Substitutions in a nanobody against a Halocatena DUF3006 protein

The target is a DUF3006 domain-containing protein from Halocatena, possibly a single domain of it: MKERRLSYQDHEDGIATLILFENEKIIERFHKDVGELPDDAAIGDQYQPEIEDGELVAMQYDEELTKKKQKEVEDAIQRHREKRLED

The starting binder is a nanobody (VHH): EVQLVESGGGLVQPGGSLRLSCAASDYTIITNSVGWYRQAPGKGREFVAAIVNGRYTLYADSVKGRFTISRDNSKNTVYLQMNSLRAEDTAVYYCAAEELSSPDYTYWGQGTQVTVSS

Backbone model:
């Protein structure tokens, strides 16, 4: 089954970049005004997207997926530290 | 299949600069982890710098303030800008990648030689 997620990747000049992933590959990039995001949105937040005719029409914050992706990043950081320490 | 190709190595004088590139195919840098490692003659391979999730950067203490890791979204490429180079930076530099969601396997490039000599 194909797994999709929308990731809040960065923002510049008030424009947020959201990346649509499918099976961990980039499918599409969307841009939205930062003010259209939840007030407490943070870079790295994950959403379930609703796409109609190639347009992002809705997005729902996914707390569990956000925590999972954050842990994956933290684990990767730790793995790099451990490789450095193993001579 | 995933392939990583390093480039940008060469001969440079102490205090000089080089920019290494790691171009990836079949691999999405911003969902994964890419690092630089180096191996000097007679030594083990050591960590230099990494960029995780296309955003979080890490550096070995020996290179902090001199090296900068970055990426270019349009080229699926990770860079290592090396400034204020010293003789002890002489090594073969390797690009390495891991998938964040499936970290059991590390992909390695073939390496690029950096030589810092007068």
């Amino acid at each position: 089954m194909k797994e999709r997620r929308l990731s809040y990747q960065d923002h510049e000049d008030g424009i947020a970049t959201l990346i649509l992933f499918e099976n961990e590959k980039i499918i599409e990039r969307f841009h939205k005004d930062v003010g259209e995001l939840p007030d407490d949105a943070a870079i790295g937040d994950q959403y379930q997207p609703e796409i109609e005719d190639g347009e992002l029409v809705a997005m729902q914050y996914d707390e569990e997926l956000t925590k999972k992706k954050q842990k994956e990043v933290e684990d990767a950081i730790q793995r790099h530290r451990e490789k450095r320490l193993e001579d | 299949e995933v392939q990583l190709v390093e480039s940008g190595g060469g001969l440079v004088q102490p205090g000089g600069s080089l920019r290494l590139s790691c171009a990836a195919s079949d691999y999405t840098i911003i969902t994964n982890s890419v690092g630089w490692y180096r191996q000097a003659p007679g030594k083990g391979r050591e960590f230099v710098a990494a960029i995780v999730n296309g955003r979080y950067t890490l550096y070995a203490d020996s290179v902090k303030g001199r090296f900068t890791i970055s990426r270019d979204n349009s080229k699926n490429t990770v860079y290592l800008q090396m400034n204020s180079l010293r003789a002890e930076d002489t090594a073969v530099y390797y690009c390495a990648a891991e998938e964040l969601s499936s970290p059991d396997y590390t992909y390695w490039g073939q390496g690029t030689q950096v030589t810092v000599s007068s």

Residues are numbered sequentially along each chain, not by an antibody scheme. Every structure and outcome here is a computed prediction, untested in the laboratory.

The site combines a helical stretch of the target, including V73, A76, I77, R79 and H80, with the following loop at K83 and R84 and nearby residues such as F21, I26 and I43. All three of the nanobody's binding loops (CDRs) take part, as do its framework residues Y37 and F47. Each variant is built on the current lead, initially the starting design, and compared with it.

The first variant combines T28D in CDR1 with L100Y and P103V in CDR3. T28 rests on target I26, L100 grazes the helix from target E72 to R79, and P103 lies against target R79. Predicted binding is reduced, and no reliable complex emerges, so no substitution can be singled out. The starting design remains the lead.

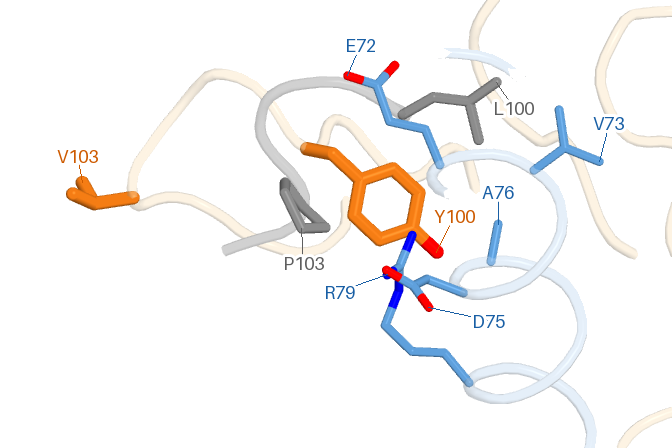
L100Y and P103V overlaid on the lead's pose near target E72, A76 and R79, with old side chains gray, new ones orange and target residues blue. Dashes in these pictures mark polar contacts in a single prediction; the description keeps to bonds found in a majority of the models.

T31V and R55K alter a CDR1 threonine touching target F21 and a CDR2 arginine touching target I43. The pair is inferior by the score and is dropped. Its placement on the target is uncertain, leaving it unexplained why such conservative changes fare poorly.

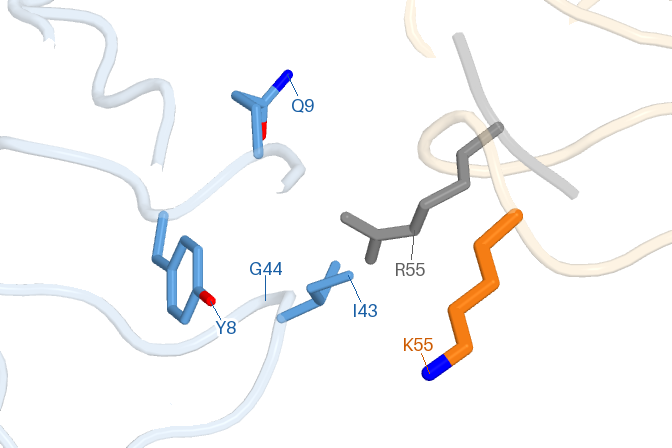
R55K beside target Y8, Q9, I43 and G44.

L100F and P103E replace the leucine that skims the target helix and the proline against target R79. They are predicted to be damaging. Glutamate could in principle pair with that arginine, but there is no dependable pose to show it. Losing proline's rigidity may loosen CDR3.

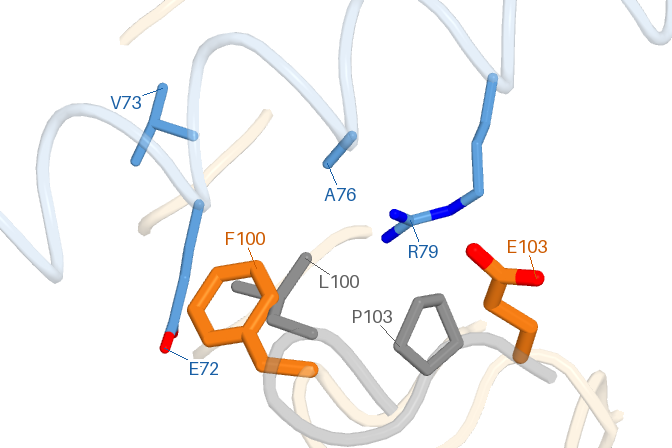
L100F and P103E near target E72, V73, A76 and R79.

Next come S33F and G35E in CDR1, with L100V. S33 hydrogen-bonds to target H80, G35 has no lasting contact, and L100 only brushes the helix. The variant is expected to reduce affinity, and its binding mode is unresolved. Phenylalanine cannot reproduce the serine's hydrogen bond, which is one possible cost.

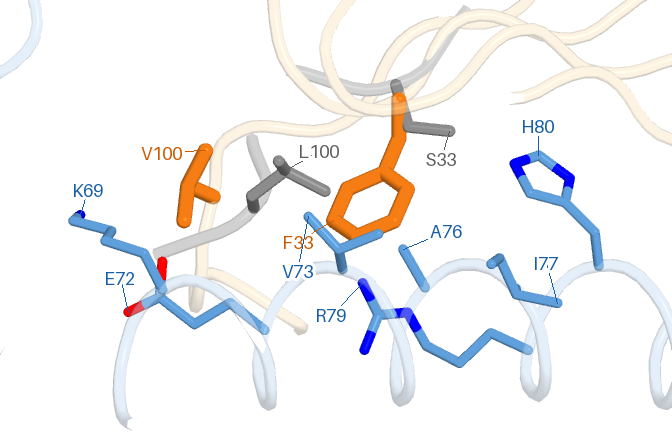
S33F and L100V overlaid on the lead's pose near target V73, A76 and H80.

S33V changes the same partner of target H80, while N53W replaces a CDR2 asparagine lying on target V73. This variant is inferior by the score and cannot be placed with confidence. Both substitutions trade a polar group for a hydrophobic one, and either could be responsible.

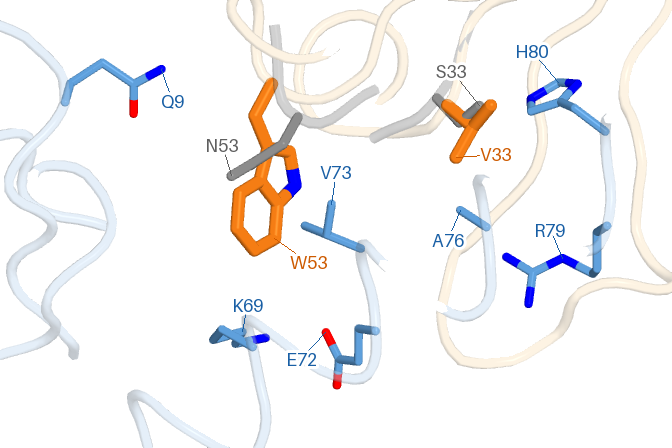
S33V and N53W overlaid on the lead's pose near target Q9, V73 and H80.

D26S and T31S put serines in CDR1, where D26 barely reaches target K25 and T31 meets target F21. Predicted binding is essentially unchanged, so the lead stays. S26 makes no consistent contact, S31 still meets F21, and binder I30 picks up target I19. Neither the aspartate's charge nor the threonine's methyl group appears essential.

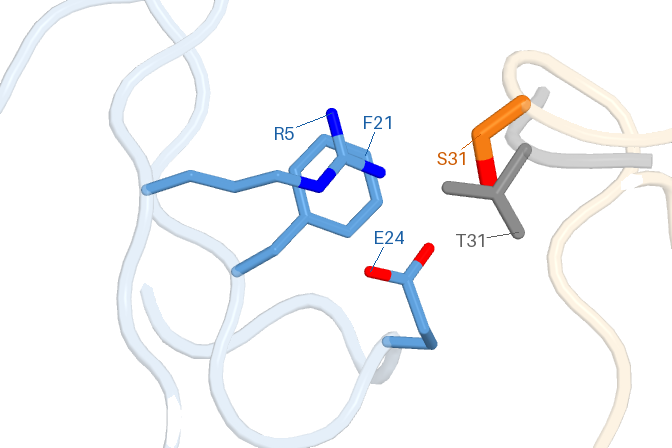
T31S beside target R5, F21 and E24.

S33H, R55T and E98W act on all three loops, at residues that hydrogen-bond to target H80, touch target I43 and form a salt bridge with target R79, respectively. The set is predicted to be damaging and yields no trustworthy pose. Tryptophan cannot offer R79 a countercharge, though the other substitutions may matter as much.

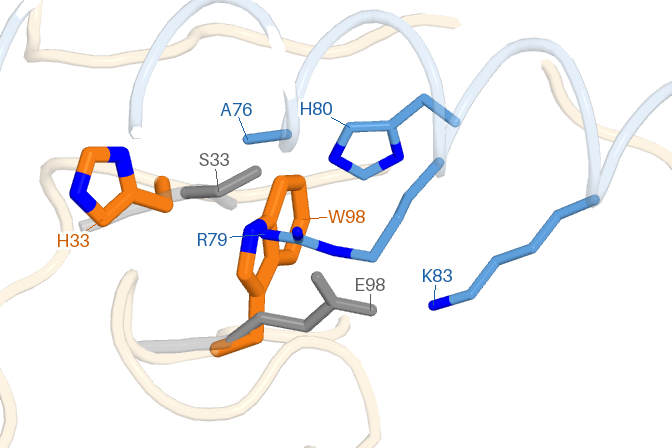
S33H and E98W overlaid on the lead's pose near target R79, H80 and K83.

G54N, L58I and T106I change a CDR2 glycine without a stable contact, a CDR2 leucine on target I77 and H80, and a CDR3 threonine hydrogen-bonded to target K83. They are predicted to be tolerated, with no clear gain, and are not kept. N54 stays uninvolved, I58 preserves the leucine's contacts, and I106 settles against target L85. That nonpolar contact may offset the lost hydrogen bond.

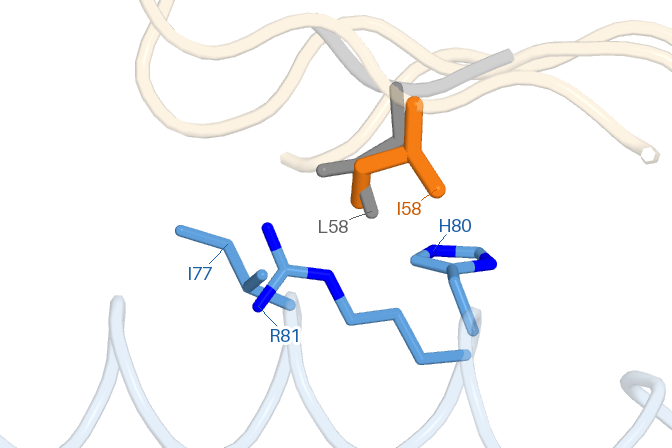
L58I beside target I77, H80 and R81.

N53D, Y56S and L58P all fall in CDR2. N53 touches target V73, Y56 covers target V73 and I77, and L58 sits on target I77 and H80. Predicted binding is greatly improved, and this variant becomes the current lead.

The nanobody shifts on the target. D53 keeps V73, forms a salt bridge with target R5 and hydrogen-bonds through its backbone to target Q9. S56 hardly reaches the helix, and P58 retains I77, which binder V52 leaves. In CDR1, I30 now meets target E24 and K25, and N32 hydrogen-bonds to E24. Plausibly the new charge anchors CDR2 to the target's strands while the smaller residues allow it to move, but their separate contributions are unknown.

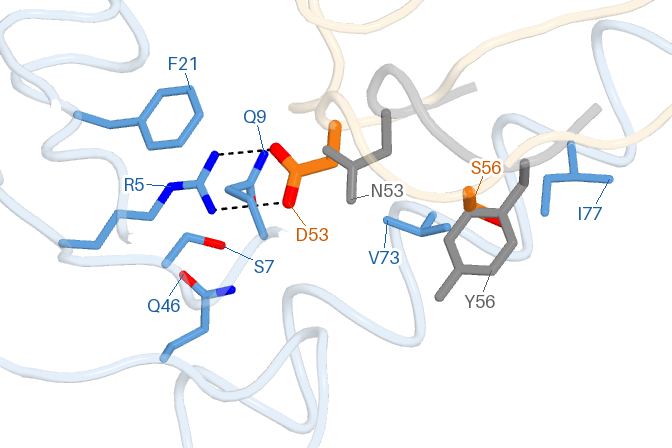
N53D and Y56S with target R5, Q9, V73 and I77.

T28D, I30G and D53N follow. In the current lead, T28 grazes target K25, I30 rests on target E24 and K25, and D53 pairs with target R5. The variant is expected to reduce affinity and is discarded. D28 gains a salt bridge with target R29 and a contact with target I26, and the G30 backbone bonds to target Q9. N53 also bonds to Q9 but loses the R5 salt bridge, while binder N32 lets go of E24. This suggests that the charge at 53 matters, although the CDR1 changes cloud the comparison.

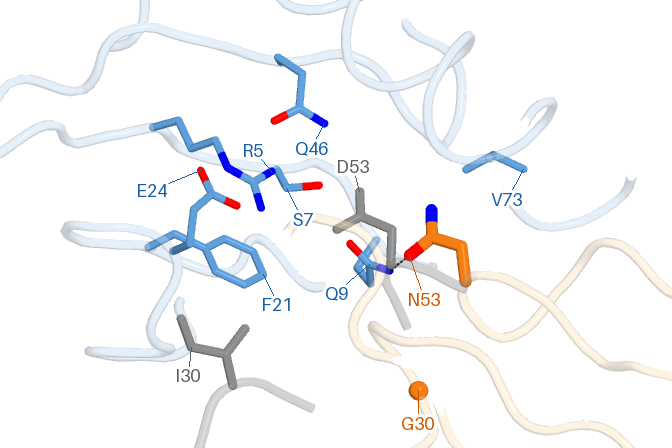
D53N and I30G near target R5, Q9, F21 and E24.

D53Y replaces the aspartate that engages target R5, Q9 and V73, and P103E replaces the proline on target R79. The variant is far inferior by the score, with no convincing pose. Tyrosine removes the charge facing R5, but P103E has appeared in an inferior variant before, so the blame cannot be divided.

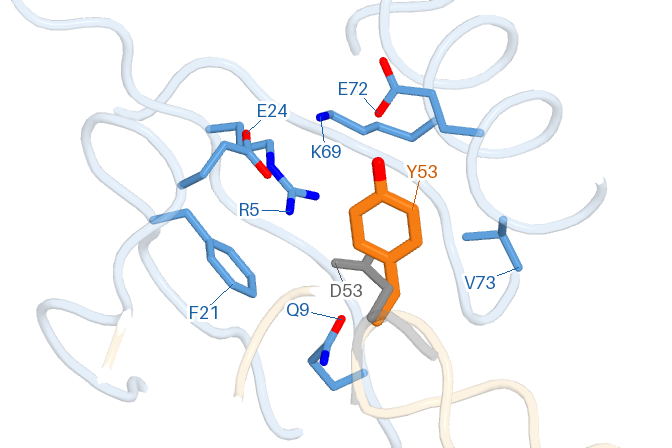
D53Y overlaid on the lead's pose near target R5, Q9 and V73.

I30H, E98D and P103W concern the isoleucine on target E24 and K25, the glutamate now bridging target R79 and K83, and the proline against R79. Predicted binding is sharply reduced, and the complex is poorly defined. Aspartate keeps the charge but may be too short to reach those partners; the new rings at 30 and 103 could also be at fault.

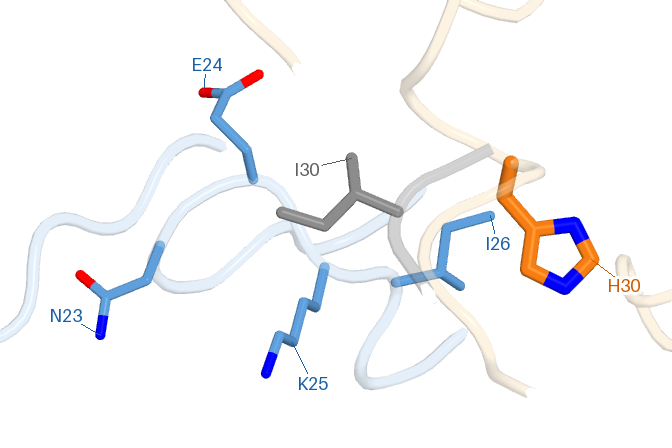
I30H overlaid on the lead's pose near target E24, K25 and I26.

I29E and T31P change two CDR1 residues that have no persistent target contact in the current lead. The variant is superior by the score and takes over as lead. Binder E29 lies against target K25 and hydrogen-bonds to the backbone of target I26. P31 makes no steady contact, I30 leaves target E24 and K25, and S101 in CDR3 gains a hydrogen bond to target K69. Glutamate probably suits this polar edge, and proline may stiffen the loop, but neither is tested alone.

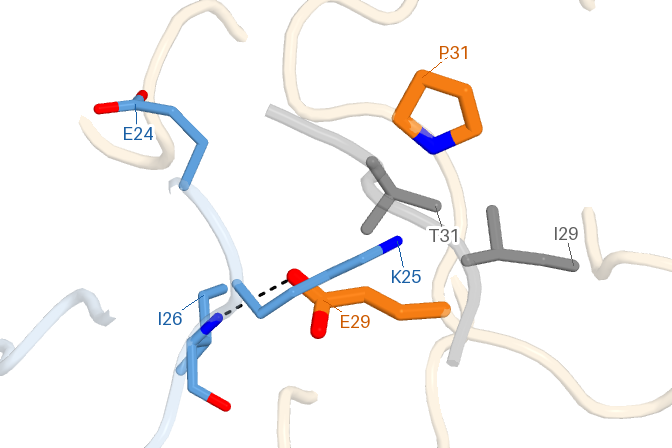
I29E and T31P beside target E24, K25 and I26.

S33R and Y59S replace the serine bonded to target H80 and a CDR2 tyrosine that just reaches target R81. They are predicted to be severely damaging, and no credible pose results. A long, positive side chain may sit badly so near target H80 and R79, though the loss of the tyrosine could contribute.

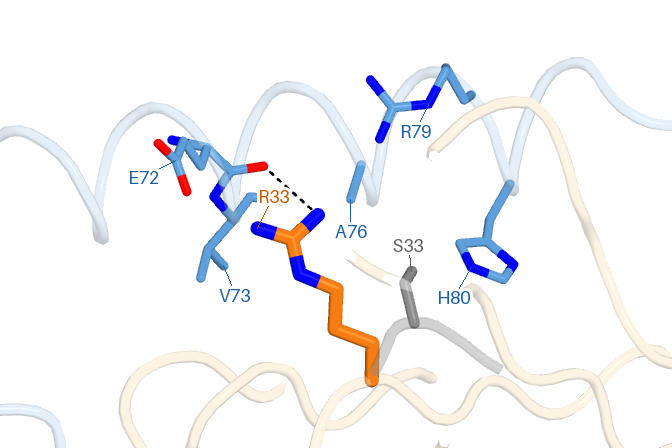
S33R near target A76, R79 and H80.

S33T adds a methyl group to the partner of target H80, and L100F enlarges a leucine now seated on target E72 and V73. The variant is expected to reduce affinity substantially. T33 touches H80 but, despite its hydroxyl, makes no hydrogen bond to it. F100 contacts target K69 and E72 and leaves V73, and binder S101 loses its bond to K69. New contacts from binder N32 and V52 apparently fail to compensate, suggesting that precise geometry matters along this helix.

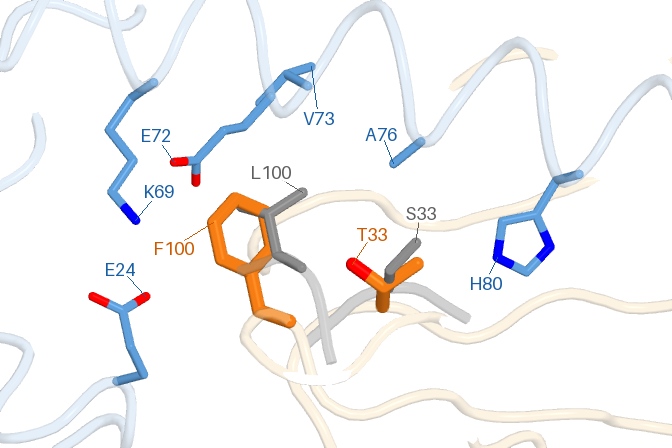
S33T and L100F with target K69, E72, V73 and H80.

G35D and S56T enlarge two residues at the margin of contact, G35 by target H80 and S56 by target V73 and I77. Predicted binding is much reduced. D35 hydrogen-bonds to H80 and T56 fits against V73 and I77, but binder S33 and Y37 both lose their bonds to H80, and binder F47 leaves target R81. The aspartate seems to displace the histidine's existing partners, a reminder that a new contact can cost more than it brings.

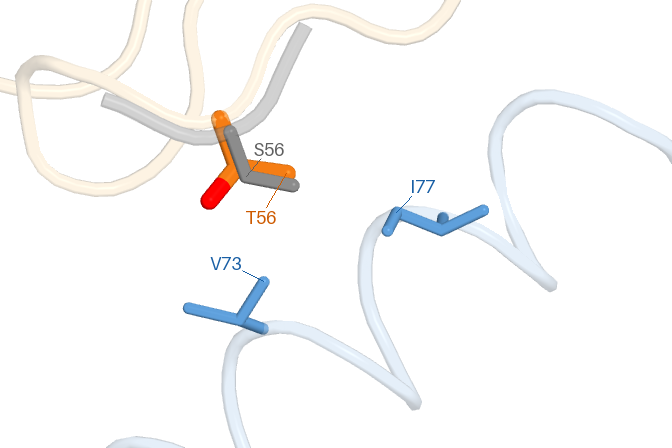
S56T beside target V73 and I77.

V52E and P58Y alter CDR2 where V52 covers target V73 and A76 and P58 covers target I77. The pair is markedly inferior by the score, with no well-supported pose. Placing a charge on this hydrophobic patch is probably costly, and tyrosine may fit poorly in the shifted arrangement.

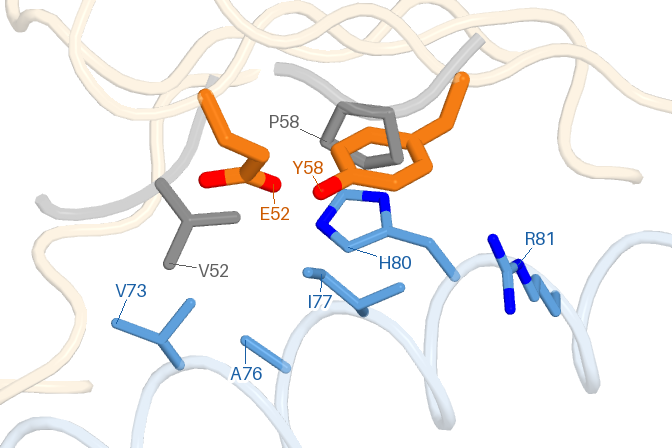
V52E and P58Y near target V73, A76, I77 and H80.

E29N, S33G and Y59R replace the glutamate at target K25 and I26, the serine bonded to target H80, and the tyrosine grazing target R81. The combination is predicted to be highly damaging, and the lead stands. N29 only skims its neighbors, G33 and R59 make no sustained contact, and binder L100 comes off target E72 and V73. Binder D53 escapes a close approach to the like-charged target E24, but the lost hydrogen bonds at 29 and 33 probably outweigh that relief.

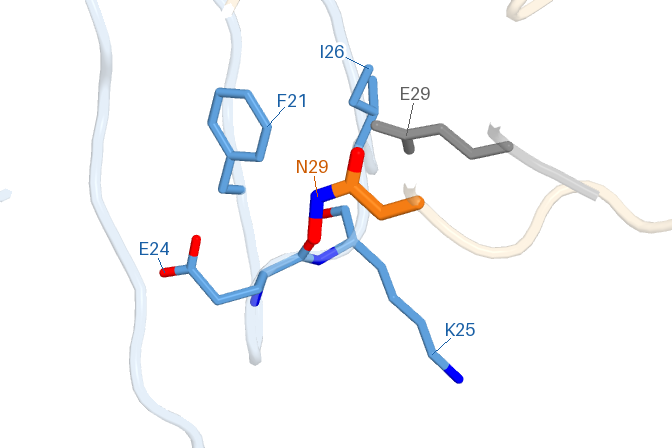
E29N near target E24, K25 and I26, with the lead overlaid on the variant's pose.

The best design overall carries I29E, T31P, N53D, Y56S and L58P. It is far superior to the start by the score, although its predicted interface is only moderately confident.

Its sequence is: EVQLVESGGGLVQPGGSLRLSCAASDYTEIPNSVGWYRQAPGKGREFVAAIVDGRSTPYADSVKGRFTISRDNSKNTVYLQMNSLRAEDTAVYYCAAEELSSPDYTYWGQGTQVTVSS

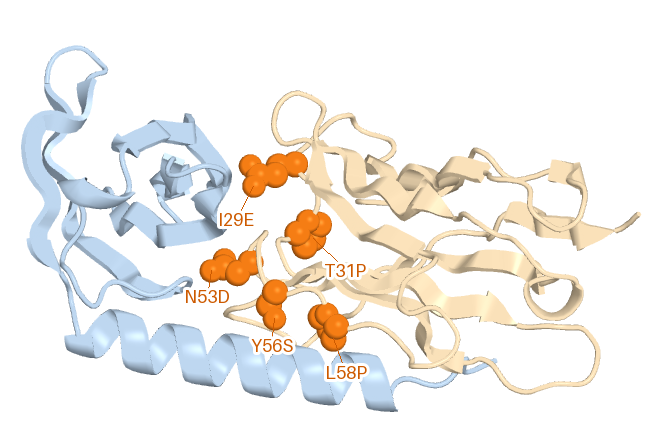
The whole final complex, with the target pale blue, the binder pale orange and side chains that differ from the start as orange spheres.

The predictions favor a binder that surrounds target H80, with hydrogen bonds from S33 and Y37 and packing from F47 and A50. Position 33 appears to need serine, since every variant replacing it is inferior, though always with other substitutions present. Compact nonpolar residues, V52, P58 and L100, suit the helix around target V73, A76 and I77, with small residues retained at binder positions 35 and 56.

Around this core, the models favor acidic side chains: D53 for target R5, E98 for target R79 and K83, and E29 for the edge at target K25 and I26. Binder N32 and S101 add hydrogen bonds, P103 rests on target R79, and framework R45 and W108 meet the target loop from K83 to L85. The changes to avoid, on these mostly combined tests, are crowding target H80, putting a charge at binder position 52, neutralizing D53, shortening or neutralizing E98, and introducing aromatic rings at 53, 58, 100 or 103.